Target, an HTH marR-type domain-containing protein from Actinomycetota: MNDTDVVTAWRQLLAQHATIVCALERELHDKHDLGVSEFEVLDRMAEGVCRSPGGGFRVQELAECVHLSQSALSRLIARLEKDGLVVRSLCEDDRRGVYVSLTPKGRDAHAEAQPTHRAVLGKHL

Starting binder, a nanobody (VHH): EVQLVESGGGVVQPGGSLRLSCAASGFTISNAALYWYRQAAGIERELIARIDEDGITTYVDSVKGRFTISRDNSENTMYLQMNSLRAEDTGLYYCAAEETIPGSNDVKWYWGQGTLVTVSS

Co-folded model of the target and the binder:
Amino acid sequence: MNDTDVVTAWRQLLAQHATIVCALERELHDKHDLGVSEFEVLDRMAEGVCRSPGGGFRVQELAECVHLSQSALSRLIARLEKDGLVVRSLCEDDRRGVYVSLTPKGRDAHAEAQPTHRAVLGKHL
Amino acid sequence: EVQLVESGGGVVQPGGSLRLSCAASGFTISNAALYWYRQAAGIERELIARIDEDGITTYVDSVKGRFTISRDNSENTMYLQMNSLRAEDTGLYYCAAEETIPGSNDVKWYWGQGTLVTVSS
């Protein structure tokens, strides 16, 4: 009986998500030259909630927080680094570890795009 | 022991060319994203170029069109071809590797010791 209701609810969630992501991609790209995943990374870093216990954001821990594979996040971080929005730095306690941090330009880009992001979410949620 | 060894640095006149090499040992570069960073005196290291496991490249705007990153997995070596060199390209050039272990959260970074590039008349 309730199997049909659960599948229907699931499909409605998928459809809503696809609609919202499509709108976010369009608005963030057109107004800020940012992808949805790029903004989500900036947003999470600005909030600080995914910060490791040792301070900063390790790529592997950030990947879990934003629900990306490590390879996908690494590629995305490199684009943000190329644009001057983030920097990578060595971990003092782990020479093979790398932290990622927002630059001042990255904080500004986040602040400028955040109203657009929130407006799209408010319209559909 | 993992090691990255840069070579090919030197002194060159503006407009000249250099080819940097980064030879890796102790791991296979085929599973790594590879990077070149540059450090000028008194400045933090800055990204120059990246090439991933699939050969997709990223360049910072200041070097795009002049520098070419490449990889030779059979020689376990990465290269940076630097053309149309300018005085502002002077600095210590580091190679780096980001090794991703399939099915794991772990990412291992390795850094070279650097090779000096000086562009002056």

The site spanned a helical stretch of the target, including Q70, S74, R75, E81 and K82, and the strand residues R88, L90 and V98. The nanobody met it with all three CDR loops and part of its framework. Numbering runs sequentially along each chain and follows no antibody scheme. All structures and binding effects described here came from computational prediction, and none was measured.

The first variant, T58->E/W109->F, changed two contacts at once. In the binder's CDR2, T58 had rested against target K82, while W109 in CDR3 had lain against target R88 and V98. The pair was expected to reduce affinity relative to the starting design, which remained the running best. No reliable binding pose emerged, so the loss could not be traced to a particular contact or to either substitution.

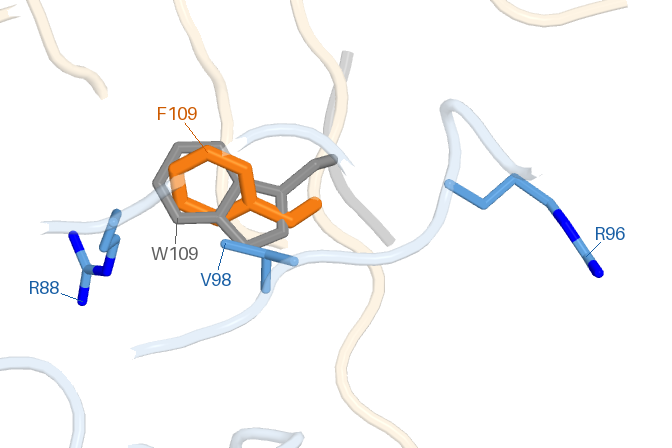
W109->F is shown with target R88, R96 and V98, the old side chain in gray, the new one in orange and the target's residues in blue. Each close-up shows one of several predicted models, with close polar atoms joined by dashes; only those that persist from model to model count as bonds in the text.

Y59->R/T100->S involved the edge of the interface, where Y59 in CDR2 had grazed target K82 and T100 in CDR3 had just reached target S71. Predicted affinity stayed about the same, and the pair was not kept. The arginine still brushed target K82, and the serine lightly met target Q70. Exchanging one marginal contact for another probably altered little.

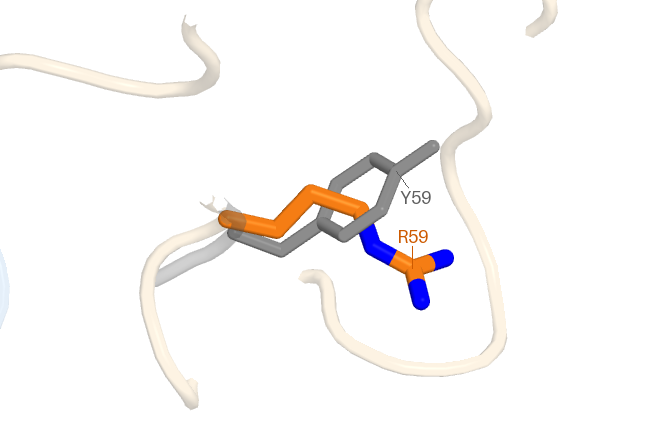
Y59->R is shown with no target residue near enough to be drawn.

Both substitutions in V107->I/W109->F lay in CDR3, where V107 had sat against target Q70 and W109 against target R88 and V98. This variant was expected to reduce affinity and was set aside. Its complex could not be modelled with confidence, leaving no contacts to interpret. It shared W109->F with the first variant, which cast suspicion on that substitution without isolating it.

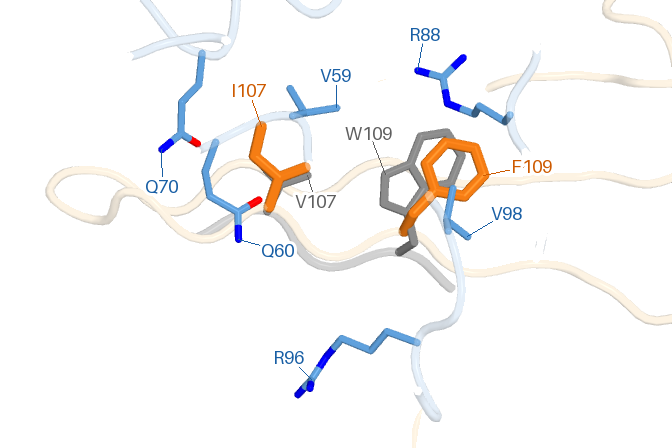
V107->I/W109->F is shown among target V59, Q60, Q70, R88, R96 and V98.

R50->N replaced a CDR2 arginine that had hydrogen-bonded to target S74 and lain against target R75, bringing two positive charges close together. Lower affinity was predicted, so the arginine stayed. The variant had no dependable pose. Asparagine removes the charge but is also much shorter, and the loss of reach may have outweighed any relief from repulsion.

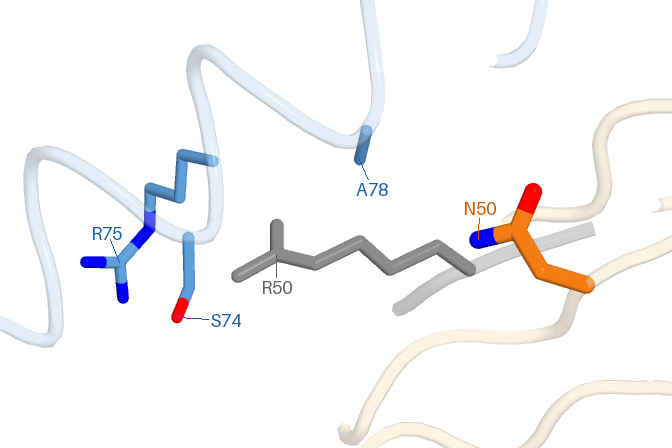
R50->N is shown beside target S74, R75 and A78.

In CDR3, K108->N exchanged a lysine that had made no consistent contact with the target. The substitution was expected to enhance affinity, and this variant became the running best. The asparagine itself only skimmed target R96, but nearby binder D106 gained a salt bridge to target R58 and packing against target Q60. Removing a positive charge near a target arginine may have let the loop settle closer. A substitution can thus matter through its neighbors.

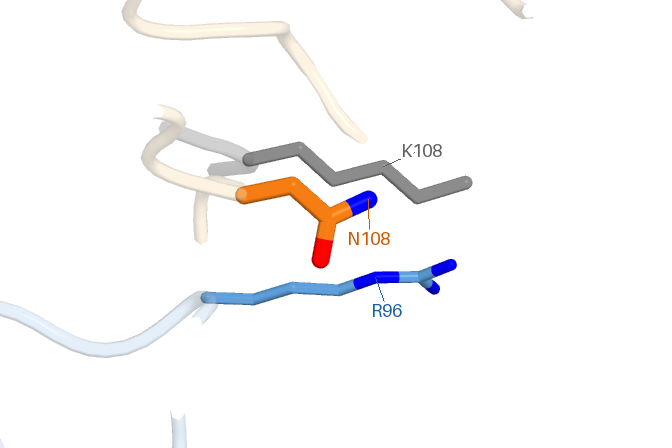
K108->N is shown next to target R96.

On that background, T58->L changed the CDR2 threonine that had leaned on target K82. It too was expected to enhance affinity, and it joined K108->N in the running best. The leucine kept the contact with target K82 and also reached target A78 and R79. Arginine and lysine carry their charges at the ends of long hydrocarbon stems, and together with an alanine these likely offered a nonpolar patch that leucine covered better than threonine.

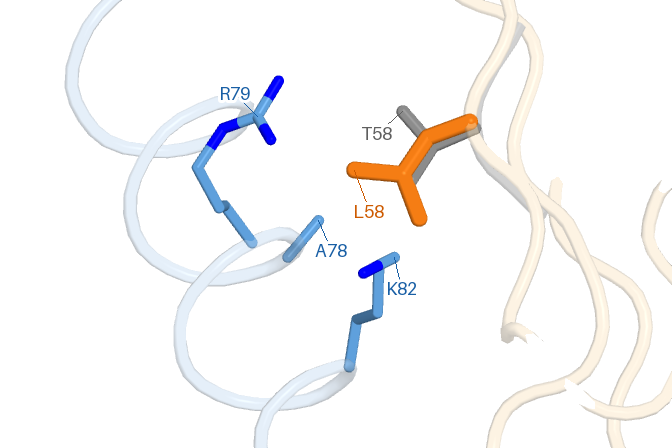
T58->L is shown with target A78, R79 and K82.

W109->F was then tried alone. In the running best, the tryptophan lay against target R88 and V98, and its backbone formed a hydrogen bond with that of target R96. The prediction was for reduced affinity, and tryptophan was retained. Phenylalanine preserved both packing partners but lost the backbone bond, suggesting that the larger ring helped hold the loop in position. This substitution may therefore have contributed to both earlier losses that included it.

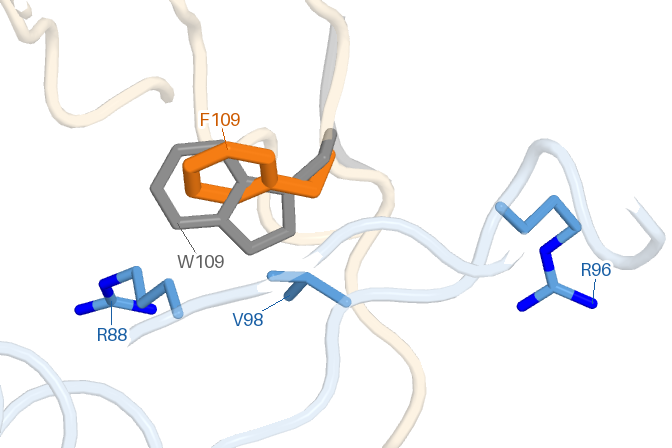
W109->F is shown against target R88, R96 and V98.

W109->R put a charged side chain in place of the same tryptophan, with its contacts to target R88, R96 and V98. This was expected to reduce affinity sharply, and the variant was dropped. No credible pose was obtained. Plausibly, it both gave up the aromatic surface and brought a positive charge close to two target arginines.

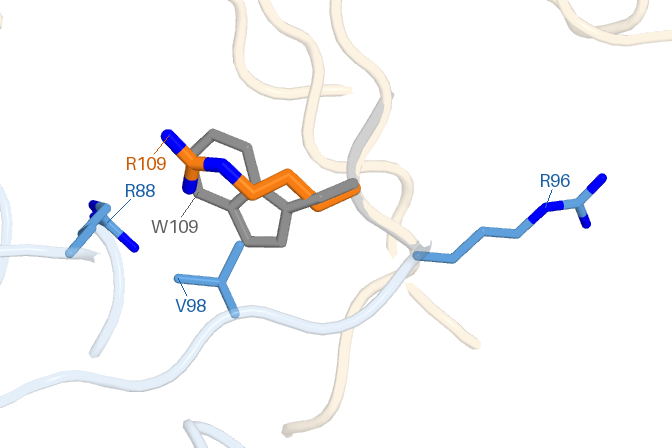
W109->R, overlaid on the earlier design's pose, is shown with target R88, R96 and V98.

In CDR1, Y35->D replaced a tyrosine that had hydrogen-bonded to target S74 and R88 while also packing against that arginine. A large fall in affinity was predicted, leaving the running best unchanged. The aspartate formed a salt bridge with target R88 but reproduced neither the packing nor the bond to S74. Binder R50 traded its packing on target R75 for A78 and came near the like charge of target R88, while binder D61 lost a salt bridge to target K82. The new charge pair apparently could not make up for the missing ring and the disturbance around it.

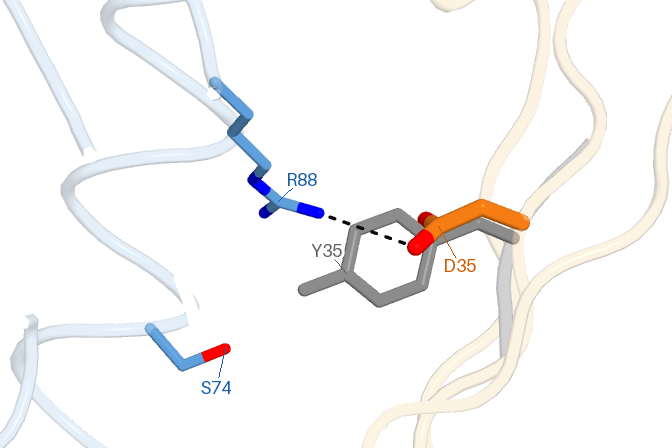
Y35->D is shown with target S74 and R88.

N108->W enlarged the CDR3 asparagine, which in the running best now rested against target R96. The change was expected to reduce affinity, so asparagine remained. Tryptophan also lay against target R96, but binder D106 lost its packing with target Q60. The added bulk seems to have unsettled the loop without securing a new partner.

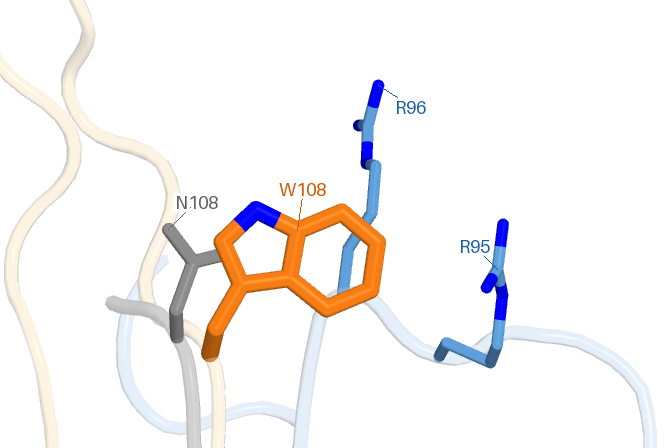
N108->W is shown near target R95 and R96.

With L58->W, a large aromatic ring replaced the CDR2 leucine that had covered target A78, R79 and K82. Modelled affinity dropped steeply, and leucine was kept. The variant could not be placed reliably on the target. One reasonable reading is that this patch had room for a medium-sized nonpolar side chain but not for a broad, rigid indole.

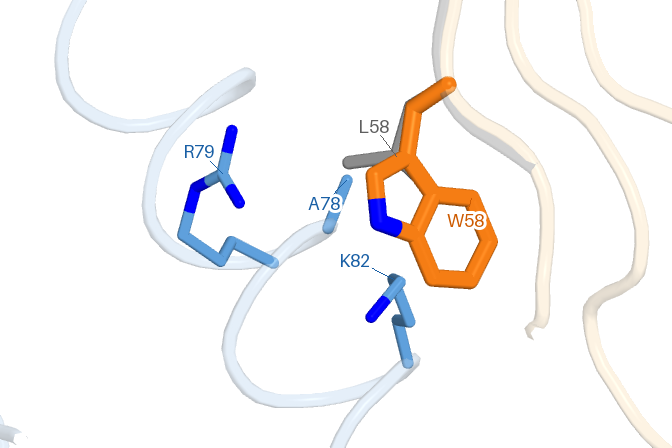
L58->W, superimposed on the earlier design's pose, is shown with target A78, R79 and K82.

E98->S/N105->F altered two CDR3 residues: E98 had hydrogen-bonded to target S74, and N105 had nestled against target Q60. Together they were expected to reduce affinity greatly, and neither was carried forward. No trustworthy pose was available to explain the result. Serine may have been too short to keep the hydrogen bond, or phenylalanine too bulky for its place, but the two effects could not be separated.

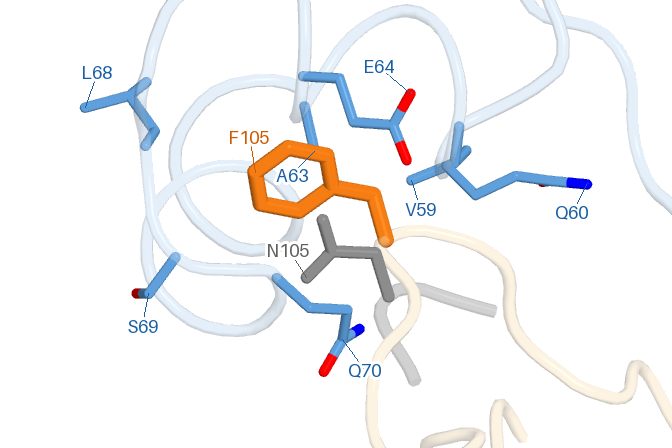
N105->F, laid onto the earlier design's pose, is shown with target residues including V59, Q60, E64 and Q70.

Y35->W offered a different aromatic ring in place of the CDR1 tyrosine that bonded to target S74 and R88. Much lower affinity was expected, and the variant was discarded. Tryptophan pressed against target A78 and R88 but made neither hydrogen bond. The pose also shifted, and target R96 lost both its backbone bond with binder W109 and its packing with binder Y110. Taken with the aspartate result, this suggested that the position depended on tyrosine's combination of ring size and hydroxyl group.

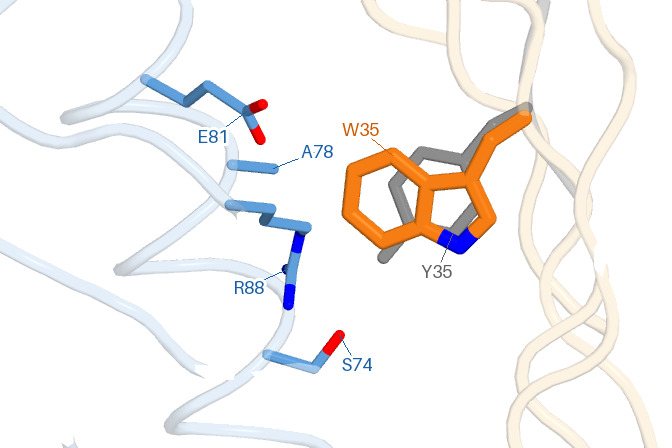
Y35->W is shown among target S74, A78, E81 and R88.

D52->A removed a CDR2 carboxylate that had formed a salt bridge with target R75. It was expected to leave affinity essentially unchanged, and the running best kept its aspartate. Alanine made no lasting contact with the target, so the bridge had apparently contributed little. That is common for charge pairs exposed to water, whose attraction may barely repay the cost of shedding solvent.

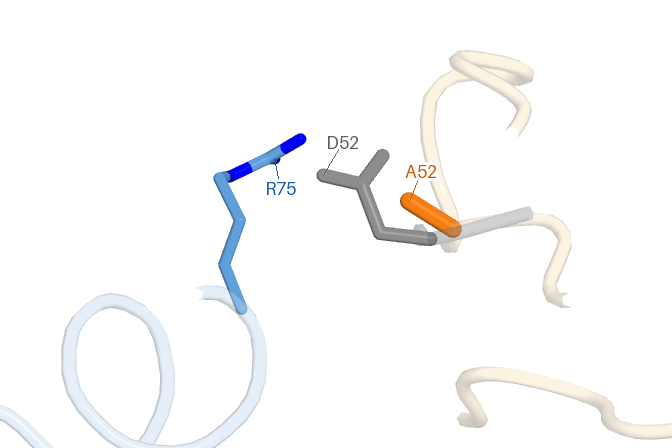
D52->A is shown beside target R75.

L58->D placed a negative charge where the CDR2 leucine had lain across target A78, R79 and K82. This was expected to reduce affinity substantially, so leucine again stayed. The aspartate formed a salt bridge with target K82, but the leucine's packing was gone. Binder D61 also lost its own bridge to that lysine, and binder K64 brought a like charge close to it. The variant seems to have merely swapped one salt bridge for another while surrendering nonpolar contact.

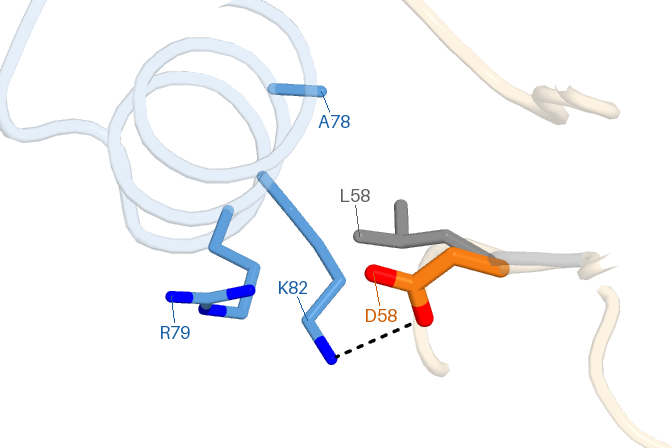
L58->D is shown with target A78, R79 and K82.

Y59->H/T100->A revisited two peripheral positions. In the running best, binder Y59 made only glancing contact with target K82, and T100 hydrogen-bonded to target Q70. The pair was expected to enhance affinity, and both substitutions entered the running best. Histidine still only brushed target K82, while alanine gave up the hydrogen bond and scarcely met target Q70. These contacts did not explain the gain, and neither substitution could be credited alone.

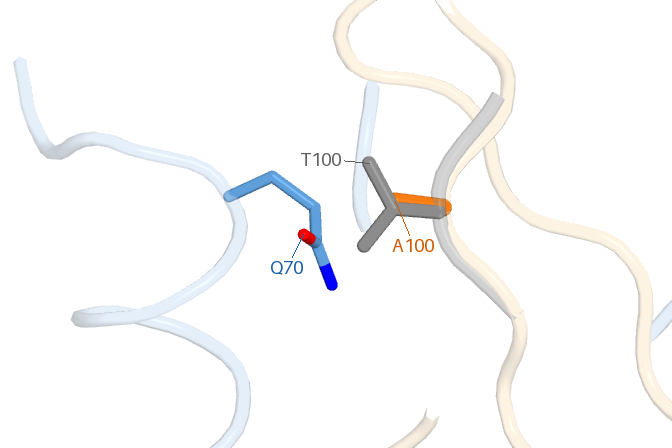
T100->A is shown next to target Q70.

R50->L made a nonpolar residue of the CDR2 arginine that bonded to target S74 and lay along target R75. Predicted affinity fell markedly, and the substitution was rejected. Leucine made only faint contact with target S74, R75 and A78, and binder Y35 also lost its hydrogen bond to S74. New contacts from binder L47, E53 and V107, to target A78, S71 and V59 respectively, did not compensate. As with asparagine, the shorter side chain probably could not match arginine's ability to pack and bond at a distance.

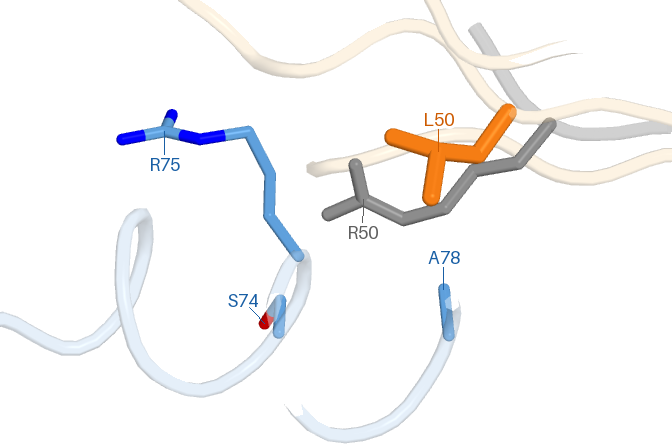
R50->L is shown with target S74, R75 and A78.

In E98->T/Y110->Q, the affected CDR3 residues were E98, hydrogen-bonded to target S74, and Y110, which had rested on target R96. The variant was expected to reduce affinity severely and was not kept. The binder adopted a different pose, in which the threonine lay against target V87, hydrogen-bonded to the backbone of target R88 and made a backbone-to-backbone bond with target L90. The glutamine found no stable partner. Either substitution may have undermined the earlier arrangement, and the new bonds seemed a poor replacement for it.

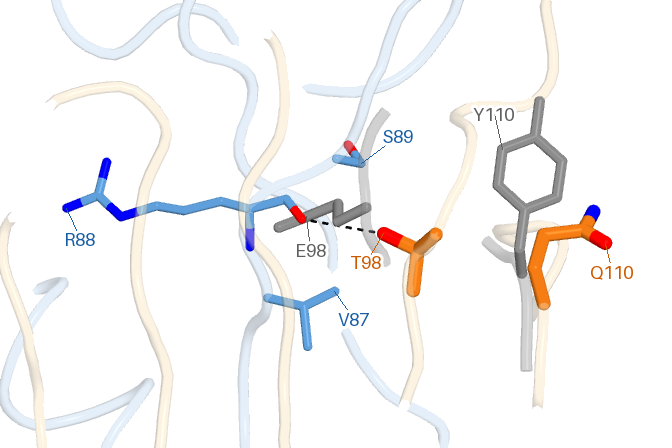
E98->T/Y110->Q is shown with target V87, R88 and S89, the old binder laid onto the new pose.

The best design overall carried T58->L/Y59->H/T100->A/K108->N. Its interface was modelled with confidence, and its predicted affinity was far higher than that of the starting design.

Its sequence: EVQLVESGGGVVQPGGSLRLSCAASGFTISNAALYWYRQAAGIERELIARIDEDGITLHVDSVKGRFTISRDNSENTMYLQMNSLRAEDTGLYYCAAEEAIPGSNDVNWYWGQGTLVTVSS

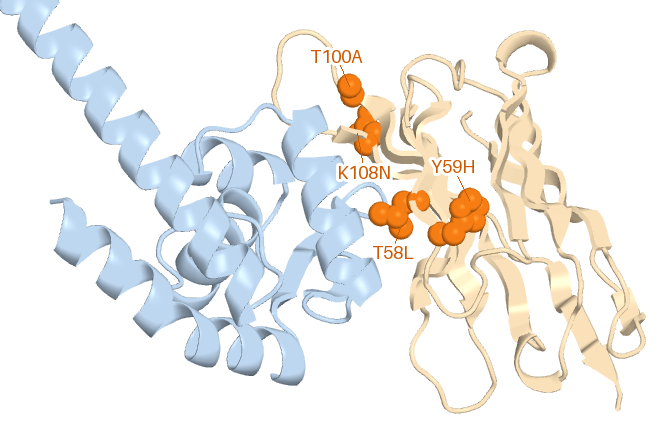
The whole final complex is shown with the target in pale blue, the binder in pale orange and the side chains that differ from the start as orange spheres.

Against this target, the predictions favored a binder that surrounded target S74 with hydrogen bonds and packed against the site's many long, basic side chains. Binder Y35, R50 and E98 supplied those bonds, with tyrosine preferred at 35 and arginine at 50; the evidence for glutamate at 98 came only from paired substitutions. Tryptophan was favored at binder position 109, against target R88 and V98, and medium-sized, nonpolar leucine at 58, across target A78, R79 and K82. Small, neutral asparagine suited binder position 108, and histidine at 59 with alanine at 100 was favored as a pair. The binder's framework residues Y37, L47, V60, D61 and W111 added contacts to target E81, K82 and L90, but were never varied.

The predictions argued against tryptophan at binder positions 35, 58 and 108, positive charge at 108 and 109, and shorter side chains at 50 and 109. Although the site was rich in positive charge, they also disfavored trading the packing at 35 or 58 for an aspartate salt bridge, and the bridge from binder D52 appeared dispensable. Close fit and well-placed hydrogen bonds seemed to count for more than opposite charge alone.